The target, a substrate-binding domain-containing protein from Actinomycetes: MRRRSFASAALVVALGMTAACSTEGAAPAAPAEGKALEAKDVRIGFANFAEPASPVLGAIDVGMRKEAEKRGWEILVLNNDRDGPTAVANAETMVSRGVTHVVEFQGDGKVAPQIMDIFNKAGIPVIAIDIAHPGAHFFGINNVESGRLSGRAGGTYAKQKWDCKPDLVTVLENEESGDVALLRTEGILKGLKEVCPDIDGVITRRNSPTTPDGSQGVARDILVSKPDAKKILALGGNDNMIIGTINAAEQLSRAGDIYGYGLGADLMLFGVDTPGLGGSTAFWYEGYAKQIYTILDRMVAGEKIPVVDSPKDPNALFNPVCAFPKDAVSSIPPLKERIDALYAKDAPAKSAAEQYCPAGTETYGLGK

The starting design, a 69-residue minibinder: MEKDKYDVIMFIKSGNKLAVVFVVDYGLFVLEVLEVKDEEFEKVVDELAEEILKKYKDKIKKIERIKLN

In silico complex, binder last:
């Protein structure tokens, strides 16, 4: 794809402006000008977080490809390989390949401005998954509201079983993860207090590693310091922290004293039993492409969508979530069948939460 | 908590199930769920760990083995 080797010829004419010469290199009119694109002119660039070998990343990859195919849109899928320099190179590749819209999933905040400079100079609108990029439409999880759902669910258990009078509430958090973790803790405490307003006096917050082994050590220290606590509610910023807390209780022969409510629902929705965990807020990562393509449809139809690039803004784009009870796991299909159903050619335009959250569970983000 | 910023592969046993989980910062990515007999659990984990390290060796900083019941 070299130039036509006629670099020299047209200069004699240059002046007549050859209407043909430079305008064909103009960026495709971005949907921001309000022009609808025909399906044949749509070219989605999707840069996935890493190799889609994992069920979650693979579900997003399958969804992105199937939704494009359904619409007759071209799609270029690249792998960011969890590497900032690779994500920058992928952004350049997408521009050179003429993508019209980008879905960016990469976690290195240091390169996010550079990636956006590349796309902004090319006039290409960007949806950024889970990690904010300046000037991109943020899409992901509302961390405050997800924490609120988990806090409310834990509080509901405490109300029903202990009249909102547990002996101890553990809240494990991770300051090193920044705003994601801080927003989840804020939400957890808010949701807990909405159900049990006078519970502050029994809350113990602790900074914790994000894996079960690390969390277990932190939780063990708490439990040893409270040997008489027999009514214990365990909350935290991800499922791992609750698993670690439950394991600490088991080591101390106190597993019968503790009830946990998680955040993410990652293990239970894959059919892995987590004793002591009563439920978790389900993020439904496998449904991401359903929601992303509703936004892309609007862009392609010529709608001017204001950019909201921060997950802290309630007007950002959020995937629907729900407080998923462990007892409901047997009522939904396994992951592969959920993916197949979500992305079947004739699948309805419904989120994963709309399809799989039990009636009566608390939700956030439906109908957006 | 610097070790929480490294990539971790977890092998989580729960009953007769083995979950292979990739931990990235605050996110969990289940790679696979297998049914494994108790007497073969350690052998299967050792074999999977070797395969995963061959495939991802420059990206994995730690392997954890977790038992839930």
């Amino acid at each position: 794809m070299r130039r036509r080797s006629f670099a020299s010829a047209a200069l004699v004419v240059a002046l007549g402006m050859t209407a043909a010469c430079s305008t064909e290199g103009a960026a495709p009119a971005a949907p921001a000008e309000g022009k609808a694109l025909e399906a044949k002119d749509v070219r989605i660039g999707f840069a996935n977080f890493a190799e889609p070998a994992s069920p979650v990343l693979g579900a997003i990859d399958v969804g992105m490809r199937k939704e494009a195919e359904k619409r007759g849109w071209e799609i270029l899928v690249l792998n960011n390989d969890r590497d900032g320099p690779t994500a920058v190179a992928n952004a350049e590749t997408m521009v050179s390949r003429g993508v019209t819209h980008v879905v960016e999933f990469q976690g290195d905040g240091k390169v996010a401005p550079q990636i956006m400079d590349i796309f902004n100079k090319a006039g290409i609108p960007v949806i950024a998954i889970d990690i904010a990029h300046p000037g991109a439409h943020f899409f992901g999880i509302n961390n405050v509201e997800s924490g609120r759902l988990s806090g409310r669910a834990g509080g509901t258990y405490a109300k029903q079983k202990w009249d909102c009078k547990p002996d101890l509430v553990t809240v494990l958090e991770n300051e090193e993860s920044g705003d994601v973790a801080l927003l989840r803790t804020e939400g957890i405490l808010k949701g807990l207090k909405e159900v049990c307003p006078d519970i502050d006096g029994v809350i113990t917050r602790r900074n914790s590693p994000t894996t079960p082994d690390g969390s277990q050590g932190v939780a063990r220290d708490i439990l040893v310091s409270k040997p008489d606590a027999k009514k214990i509610l365990a909350l935290g910023g991800n499922d791992n922290m609750i698993i670690g807390t439950i394991n600490a209780a088991e080591q101390l022969s106190r597993a019968g004293d503790i009830y946990g409510y998680g955040l993410g629902a990652d293990l239970m929705l894959f059919g892995v039993d987590t004793p002591g965990l009563g439920g978790s807020t389900a993020f439904w990562y496998e449904g991401y492409a359903k929601q992303i393509y509703t936004i892309l449809d609007r862009m392609v139809a010529g709608e001017k969508i204001p950019v909201v690039d921060s997950p802290k803004d309630p007007n950002a784009l959020f995937n629907p979530v729900c407080a998923f009870p462990k007892d409901a796991v047997s009522s939904i299909p396994p992951l592969k069948e959920r993916i197949d159903a979500l992305y079947a050619k004739d699948a309805p335009a419904k989120s994963a939460a709309e399809q799989y959250c039990p009636a009566g569970t608390e939700t956030y983000g439906l109908g957006k | 908590m610097e070790k929480d910023k490294y990539d971790v592969i977890m092998f989580i046993k729960s009953g007769n199930k083995l979950a292979v989980v990739f931990v990235v910062d605050y996110g969990l990515f289940v790679l696979e769920v297998l049914e494994v007999k108790d007497e073969e659990f350690e052998k299967v984990v050792d074999e999977l760990a070797e395969e995963i390290l061959k495939k991802y060796k420059d990206k994995i900083k730690k392997i954890e083995r977790i038992k839930l019941n």

The binder laid its four strands across target helices and loops. Its Tyr26 reached from a loop into a pocket that included target Val180, Ala181, Arg184 and Met241. Nonpolar side chains on the strands covered target Pro212, Leu267, Phe270 and Val272, while binder Asp7 and Lys59 formed salt bridges with target Arg82 and Asp81, respectively.

Every structure and binding outcome here was computed, not measured. Each variant was made by editing the best binder so far, called the parent.

## Variant 1: Ser14→Val, Lys59→Tyr

Binder Ser14 hydrogen-bonded to the backbone of target Asp273, and Lys59 paired with target Asp81. Predicted affinity fell. Val14 rested against target Val272 and Pro275, Tyr59 found no lasting partner, and the binder shifted. The new packing probably could not repay the loss of the polar links.

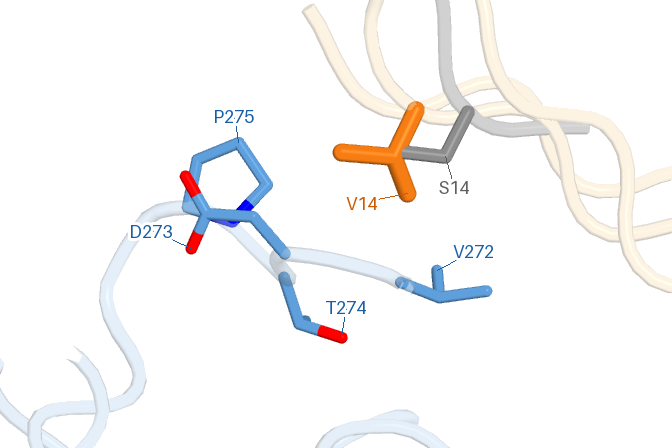
Ser14→Val near target Val272, Asp273 and Pro275, with the old side chain gray, the new one orange and target residues blue. Dashes in these pictures mark polar contacts in a single prediction; the description keeps to bonds found in a majority of the models.

## Variant 2: Val23→Ile, Val30→Pro

Val23 grazed target Thr210, Thr211 and Asn240, while Val30 leaned on target Phe270. This variant was predicted to bind more weakly. Both positions kept their partners, but the binder moved and its Val24 left target Phe49. Proline, lacking a backbone NH, may have distorted the third strand.

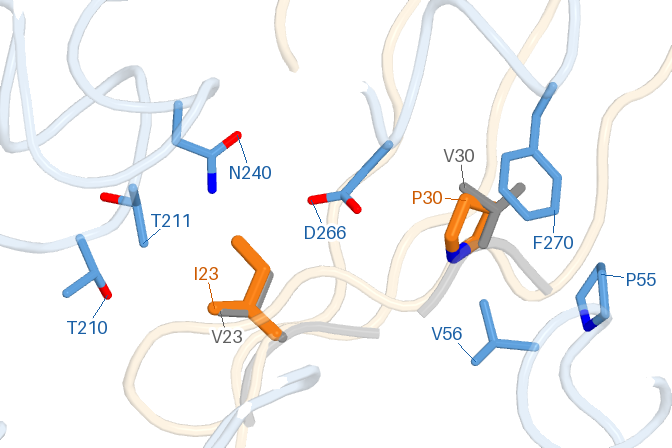
Val23→Ile and Val30→Pro with target Thr211, Asn240 and Phe270.

## Variant 3: Val30→Ser, Leu68→His

Val30 sat against target Phe270, and Leu68, in the binder's tail, lightly touched target Ile243, Thr274 and their neighbors. Predicted affinity decreased sharply, and the binder could not be placed reliably. Both edits made a hydrophobic side chain polar, possibly weakening the packing.

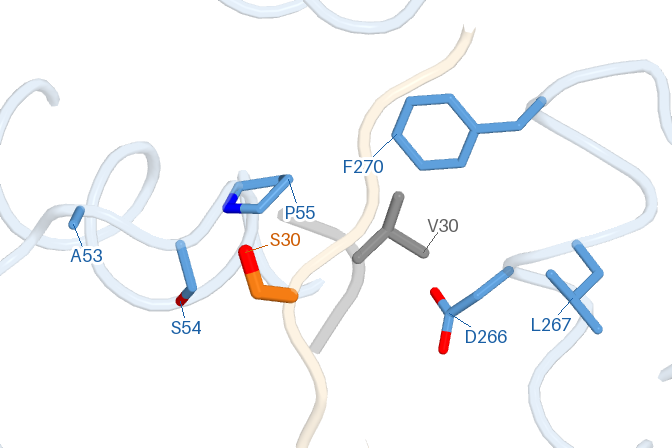
Val30→Ser beside target Leu267 and Phe270.

## Variant 4: Glu64→Asp, Leu68→Gln

Glu64 hydrogen-bonded to target Thr211 and lay near the like-charged target Asp213; Leu68 skimmed the surface around target Thr274. The calculation strongly disfavored the pair and gave no dependable pose. Aspartate may have been too short for the hydrogen bond, or glutamine too polar for the tail.

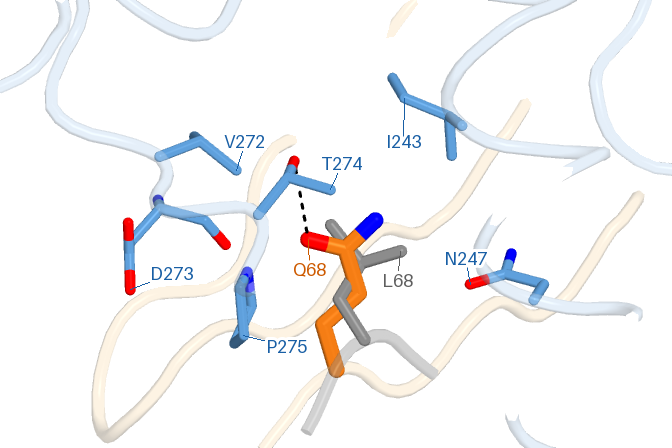
Leu68→Gln near target Ile243, Thr274 and Pro275.

## Variant 5: Phe29→Tyr

Phe29, on the third strand, lay against target Val56 and Leu57. Adding a hydroxyl to the ring lowered predicted affinity in this parent. The pose was uncertain, leaving no contacts to explain why.

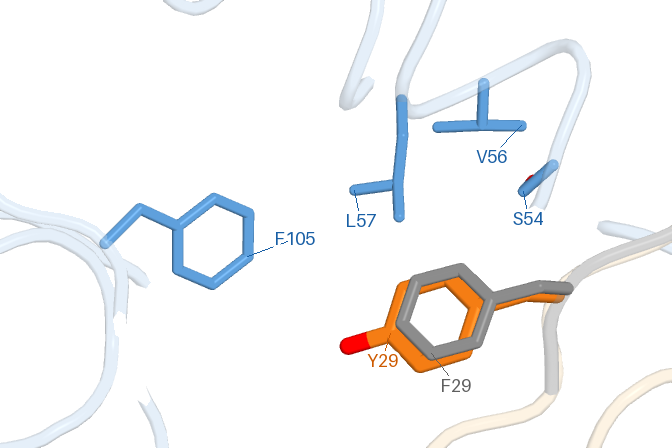
Phe29→Tyr beside target Val56 and Leu57.

## Variant 6: Glu50→Lys

Glu50, on the binder's helix, had no regular target partner. Predicted affinity stayed about level, and the edit was not kept. Lys50 had no partner either, which probably explains why reversing the charge mattered little.

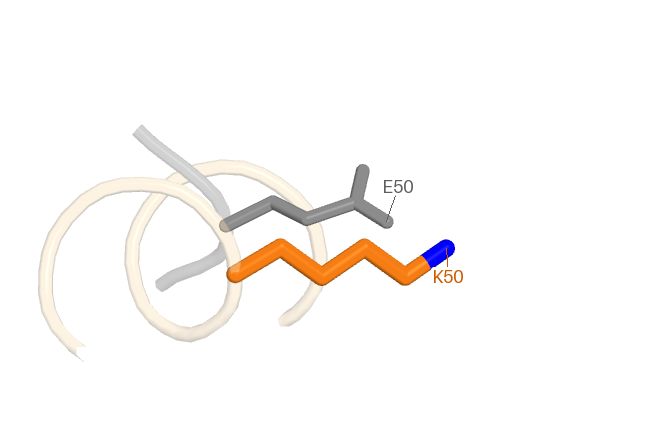
Glu50→Lys, with no target residue close enough to draw.

## Variant 7: Asp4→Gly, Leu28→Asp

Asp4 made no consistent target contact, whereas Leu28 nestled against target Asn240 and Asp266. Predicted affinity fell steeply, with no trustworthy pose. A carboxylate beside target Asp266 would likely be repelled, though the glycine may also have contributed.

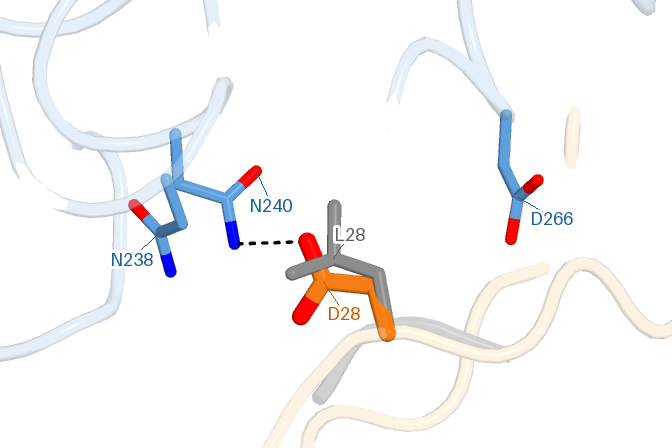
Leu28→Asp among target Asn238, Asn240 and Asp266.

## Variant 8: Asp4→Phe, Ala19→Gly

Asp4 sat in a loop without a steady target partner, and Ala19 brushed target Leu267 and Val272. The variant badly underperformed in silico, and its placement was unresolved. Glycine may have loosened the second strand, or the large ring may have disturbed the loop.

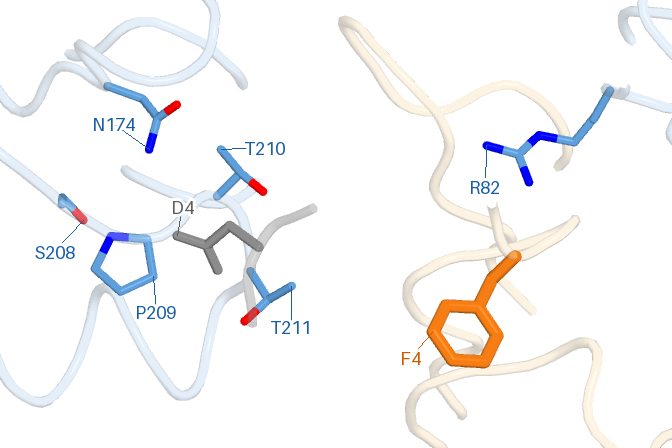
Asp4→Phe laid onto the parent's pose, near target Arg82, Asn174 and Thr210.

## Variant 9: Met10→Tyr, Ala19→Tyr

Met10 contacted target Thr211, Pro212 and Asn240, while Ala19 just reached target Leu267 and Val272. The variant was predicted to bind far more weakly, and no reliable complex emerged. The rigid rings were plausibly too bulky to fit between sheet and target.

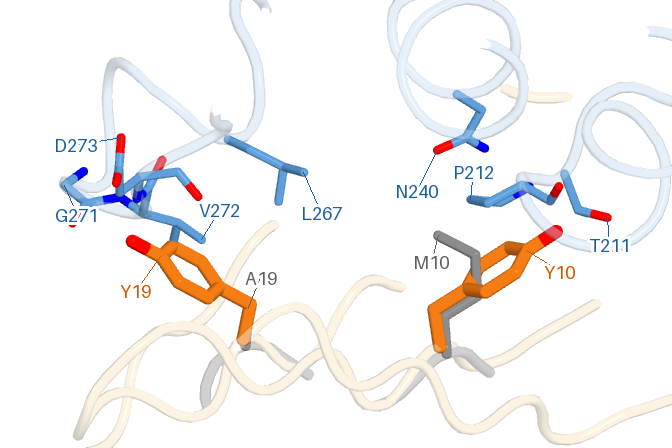
Met10→Tyr and Ala19→Tyr laid onto the parent's pose, near target Pro212, Leu267 and Val272.

## Variant 10: Lys17→Leu, Phe29→Leu

Lys17 hydrogen-bonded to the backbone of target Gly271, and Phe29 covered target Val56 and Leu57. Predicted affinity decreased, and the pose was left in doubt. Leucine offers neither that hydrogen bond nor an aromatic face, but the two effects could not be separated.

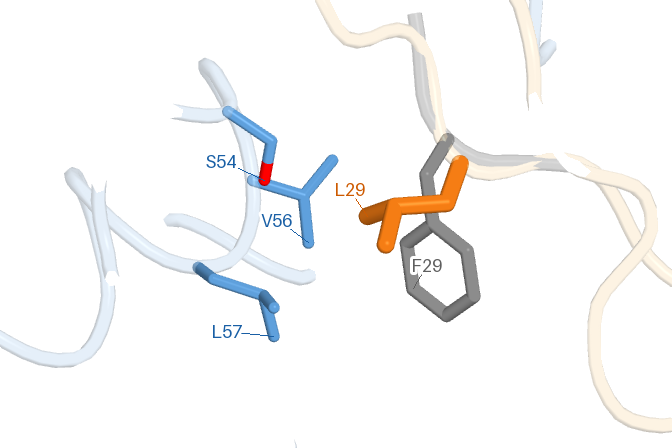
Phe29→Leu near target Ser54, Val56 and Leu57.

## Variant 11: Met10→Val, Val23→Thr

Met10 lay across target Thr211, Pro212 and Asn240, and Val23 made only glancing contact nearby. Predicted affinity rose, and this variant became the parent. Val10 kept the contact with target Pro212, while Thr23 met target Thr211 and hydrogen-bonded to Asn240. Binder Val8, Leu28 and Glu64 also gained contacts.

Threonine has valine's strand-friendly shape plus a hydroxyl suited to this polar patch, and the shorter Val10 may have let the sheet settle closer. Neither edit was tested alone.

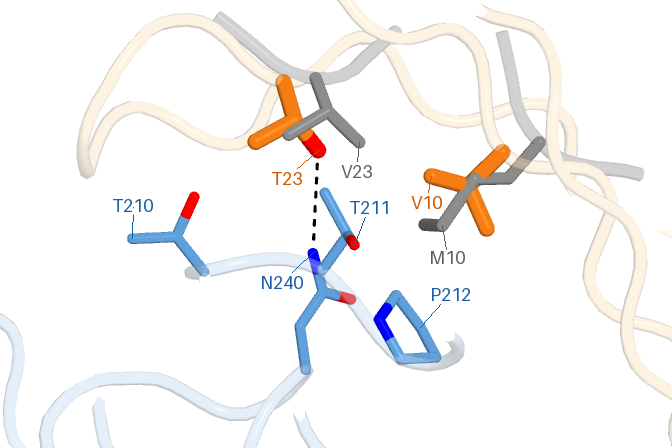
Met10→Val and Val23→Thr with target Thr211, Pro212 and Asn240.

## Variant 12: Phe29→Ile, Leu68→Ser

In the new parent, Phe29 touched target Val56, Leu57 and Phe105, and Leu68 rested on target Ile243 and Thr274. The pair was heavily disfavored by the calculation, with no credible pose. Shrinking both side chains probably removed useful hydrophobic packing.

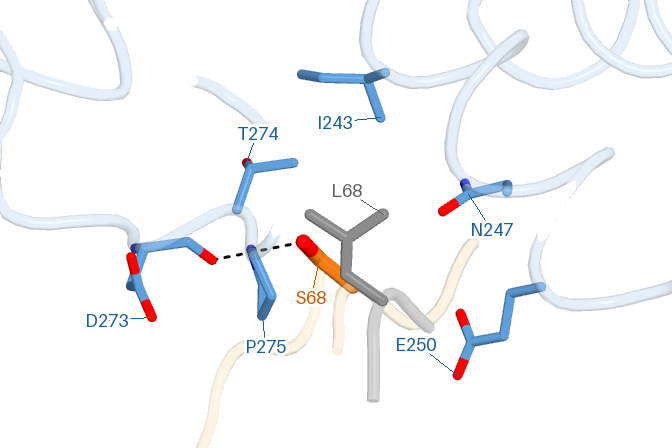
Leu68→Ser near target Ile243, Asn247 and Thr274.

## Variant 13: Asp25→Gly

Asp25, next to Tyr26 in the binder's loop, hydrogen-bonded through its backbone to target Thr210. Predicted affinity increased, and the edit was carried forward. Gly25 kept that bond, but binder Thr23 lost its bond to target Asn240, so the contacts do not explain the gain. Glycine may have eased the turn or removed a charge that was costly to bury.

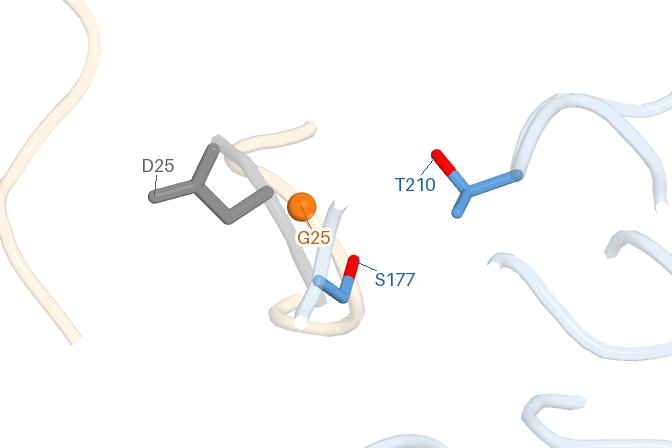
Asp25→Gly beside target Ser177 and Thr210.

## Variant 14: Met1→Leu

Met1 had no stable contact with the target. Predicted affinity was essentially unchanged, so the parent stayed. Binder Phe29 slipped off target Leu57, but Leu1 itself remained unengaged, suggesting that this terminal side chain contributed little.

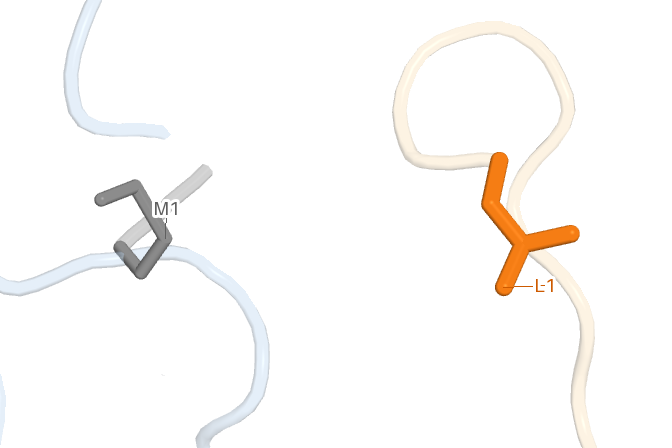
Met1→Leu, with the parent laid onto the new pose and no target residue near enough to draw.

## Variant 15: Ser14→Thr, Lys17→Leu

Ser14 and Lys17 hydrogen-bonded to the target backbone at Asp273 and Gly271, respectively. The variant was predicted to bind about as tightly as the parent and was set aside. Thr14 preserved its bond and added packing against target Val272, while Leu17 hardly reached target Gly271. Hydrogen bonds gained by binder Thr23 and Val30 may have helped offset the one lost.

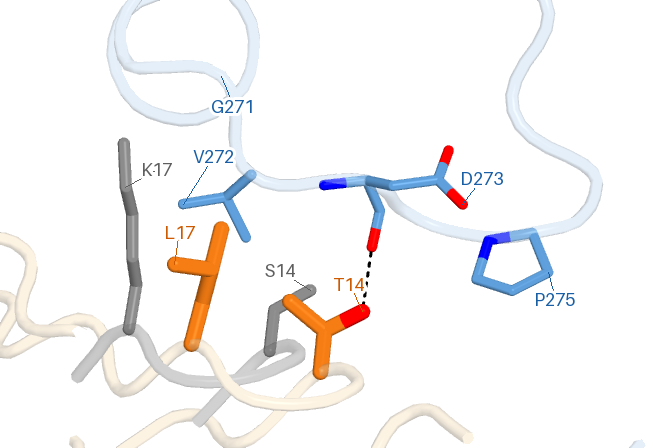
Ser14→Thr and Lys17→Leu along target Gly271, Val272 and Asp273.

## Variant 16: Ala19→Trp, Val33→Tyr

Ala19 lay at the fringe of target Leu267 and Val272, and Val33 pressed against the latter. The variant underperformed in silico. Trp19 spread over target Phe270, Gly271 and Val272, but Tyr33 held no steady contact and binder Leu28 left target Asp266. Despite some gains elsewhere, the added bulk may have displaced better-fitting contacts.

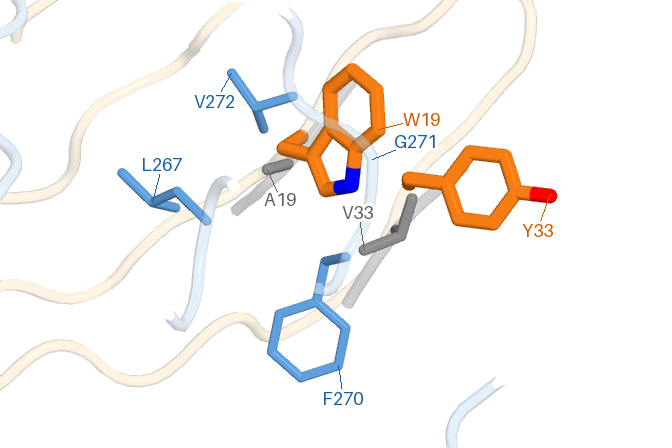
Ala19→Trp and Val33→Tyr near target Leu267, Phe270 and Val272.

## Variant 17: Phe29→Tyr, Ile66→Val

Phe29 contacted target Val56 and Leu57, while Ile66 met target Pro212 and Asn247. The variant was predicted to bind more tightly, and both edits were kept. Tyr29 only grazed target Ser54 and Val56, Val66 stayed on target Pro212, and binder Thr23 regained its hydrogen bond to target Asn240.

Because Phe29→Tyr alone had been disfavored, the smaller Val66 may have driven the gain by easing the fit. However, the parent had also changed since then, so the credit remains uncertain.

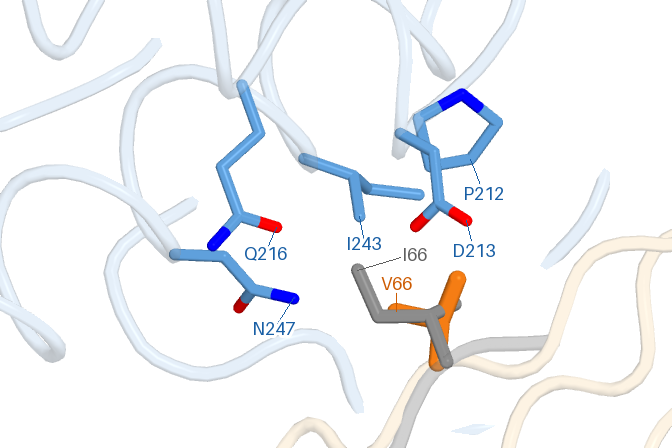
Ile66→Val near target Pro212, Asp213 and Asn247.

## The resulting design

The best design combined Met10→Val, Val23→Thr, Asp25→Gly, Phe29→Tyr and Ile66→Val, and far outperformed the start in silico, with a confidently predicted interface.

Its sequence: MEKDKYDVIVFIKSGNKLAVVFTVGYGLYVLEVLEVKDEEFEKVVDELAEEILKKYKDKIKKIERVKLN

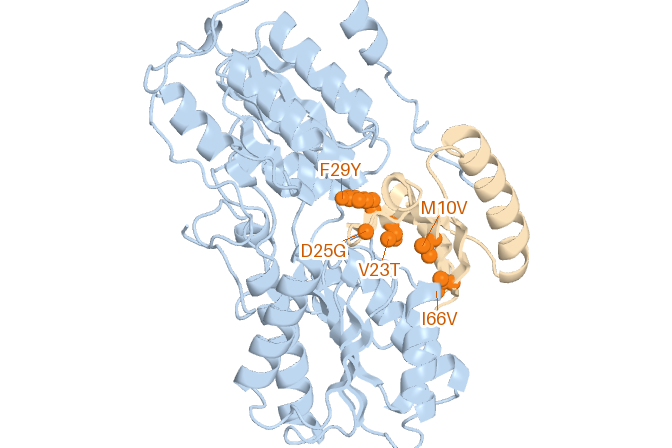
The final complex, with the target pale blue, the binder pale orange and the side chains changed from the start as orange spheres.

## What this target wants

The predictions favored compact, branched side chains facing target Thr211, Pro212 and Asn240: valine at binder positions 10 and 66, and a hydrogen-bonding threonine at 23. Gly25 was the only gain traced to a single edit. Its neighbor Tyr26 filled the pocket and binder Asp7 paired with target Arg82, though neither was varied.

The favored designs kept hydrophobic residues at binder positions 28, 30, 33 and 68, along with polar links from Ser14, Lys59 and Glu64. Binder Lys17 was replaceable alongside Thr14, and tyrosine at 29 depended on context.

The calculation disfavored variants with large rings at binder positions 10, 19 or 33, glycine or proline within strands, an acid facing target Asp266, a nonaromatic residue at 29, or a polar one at 68. All of those edits came in pairs, so each is a likely hazard rather than an isolated cause.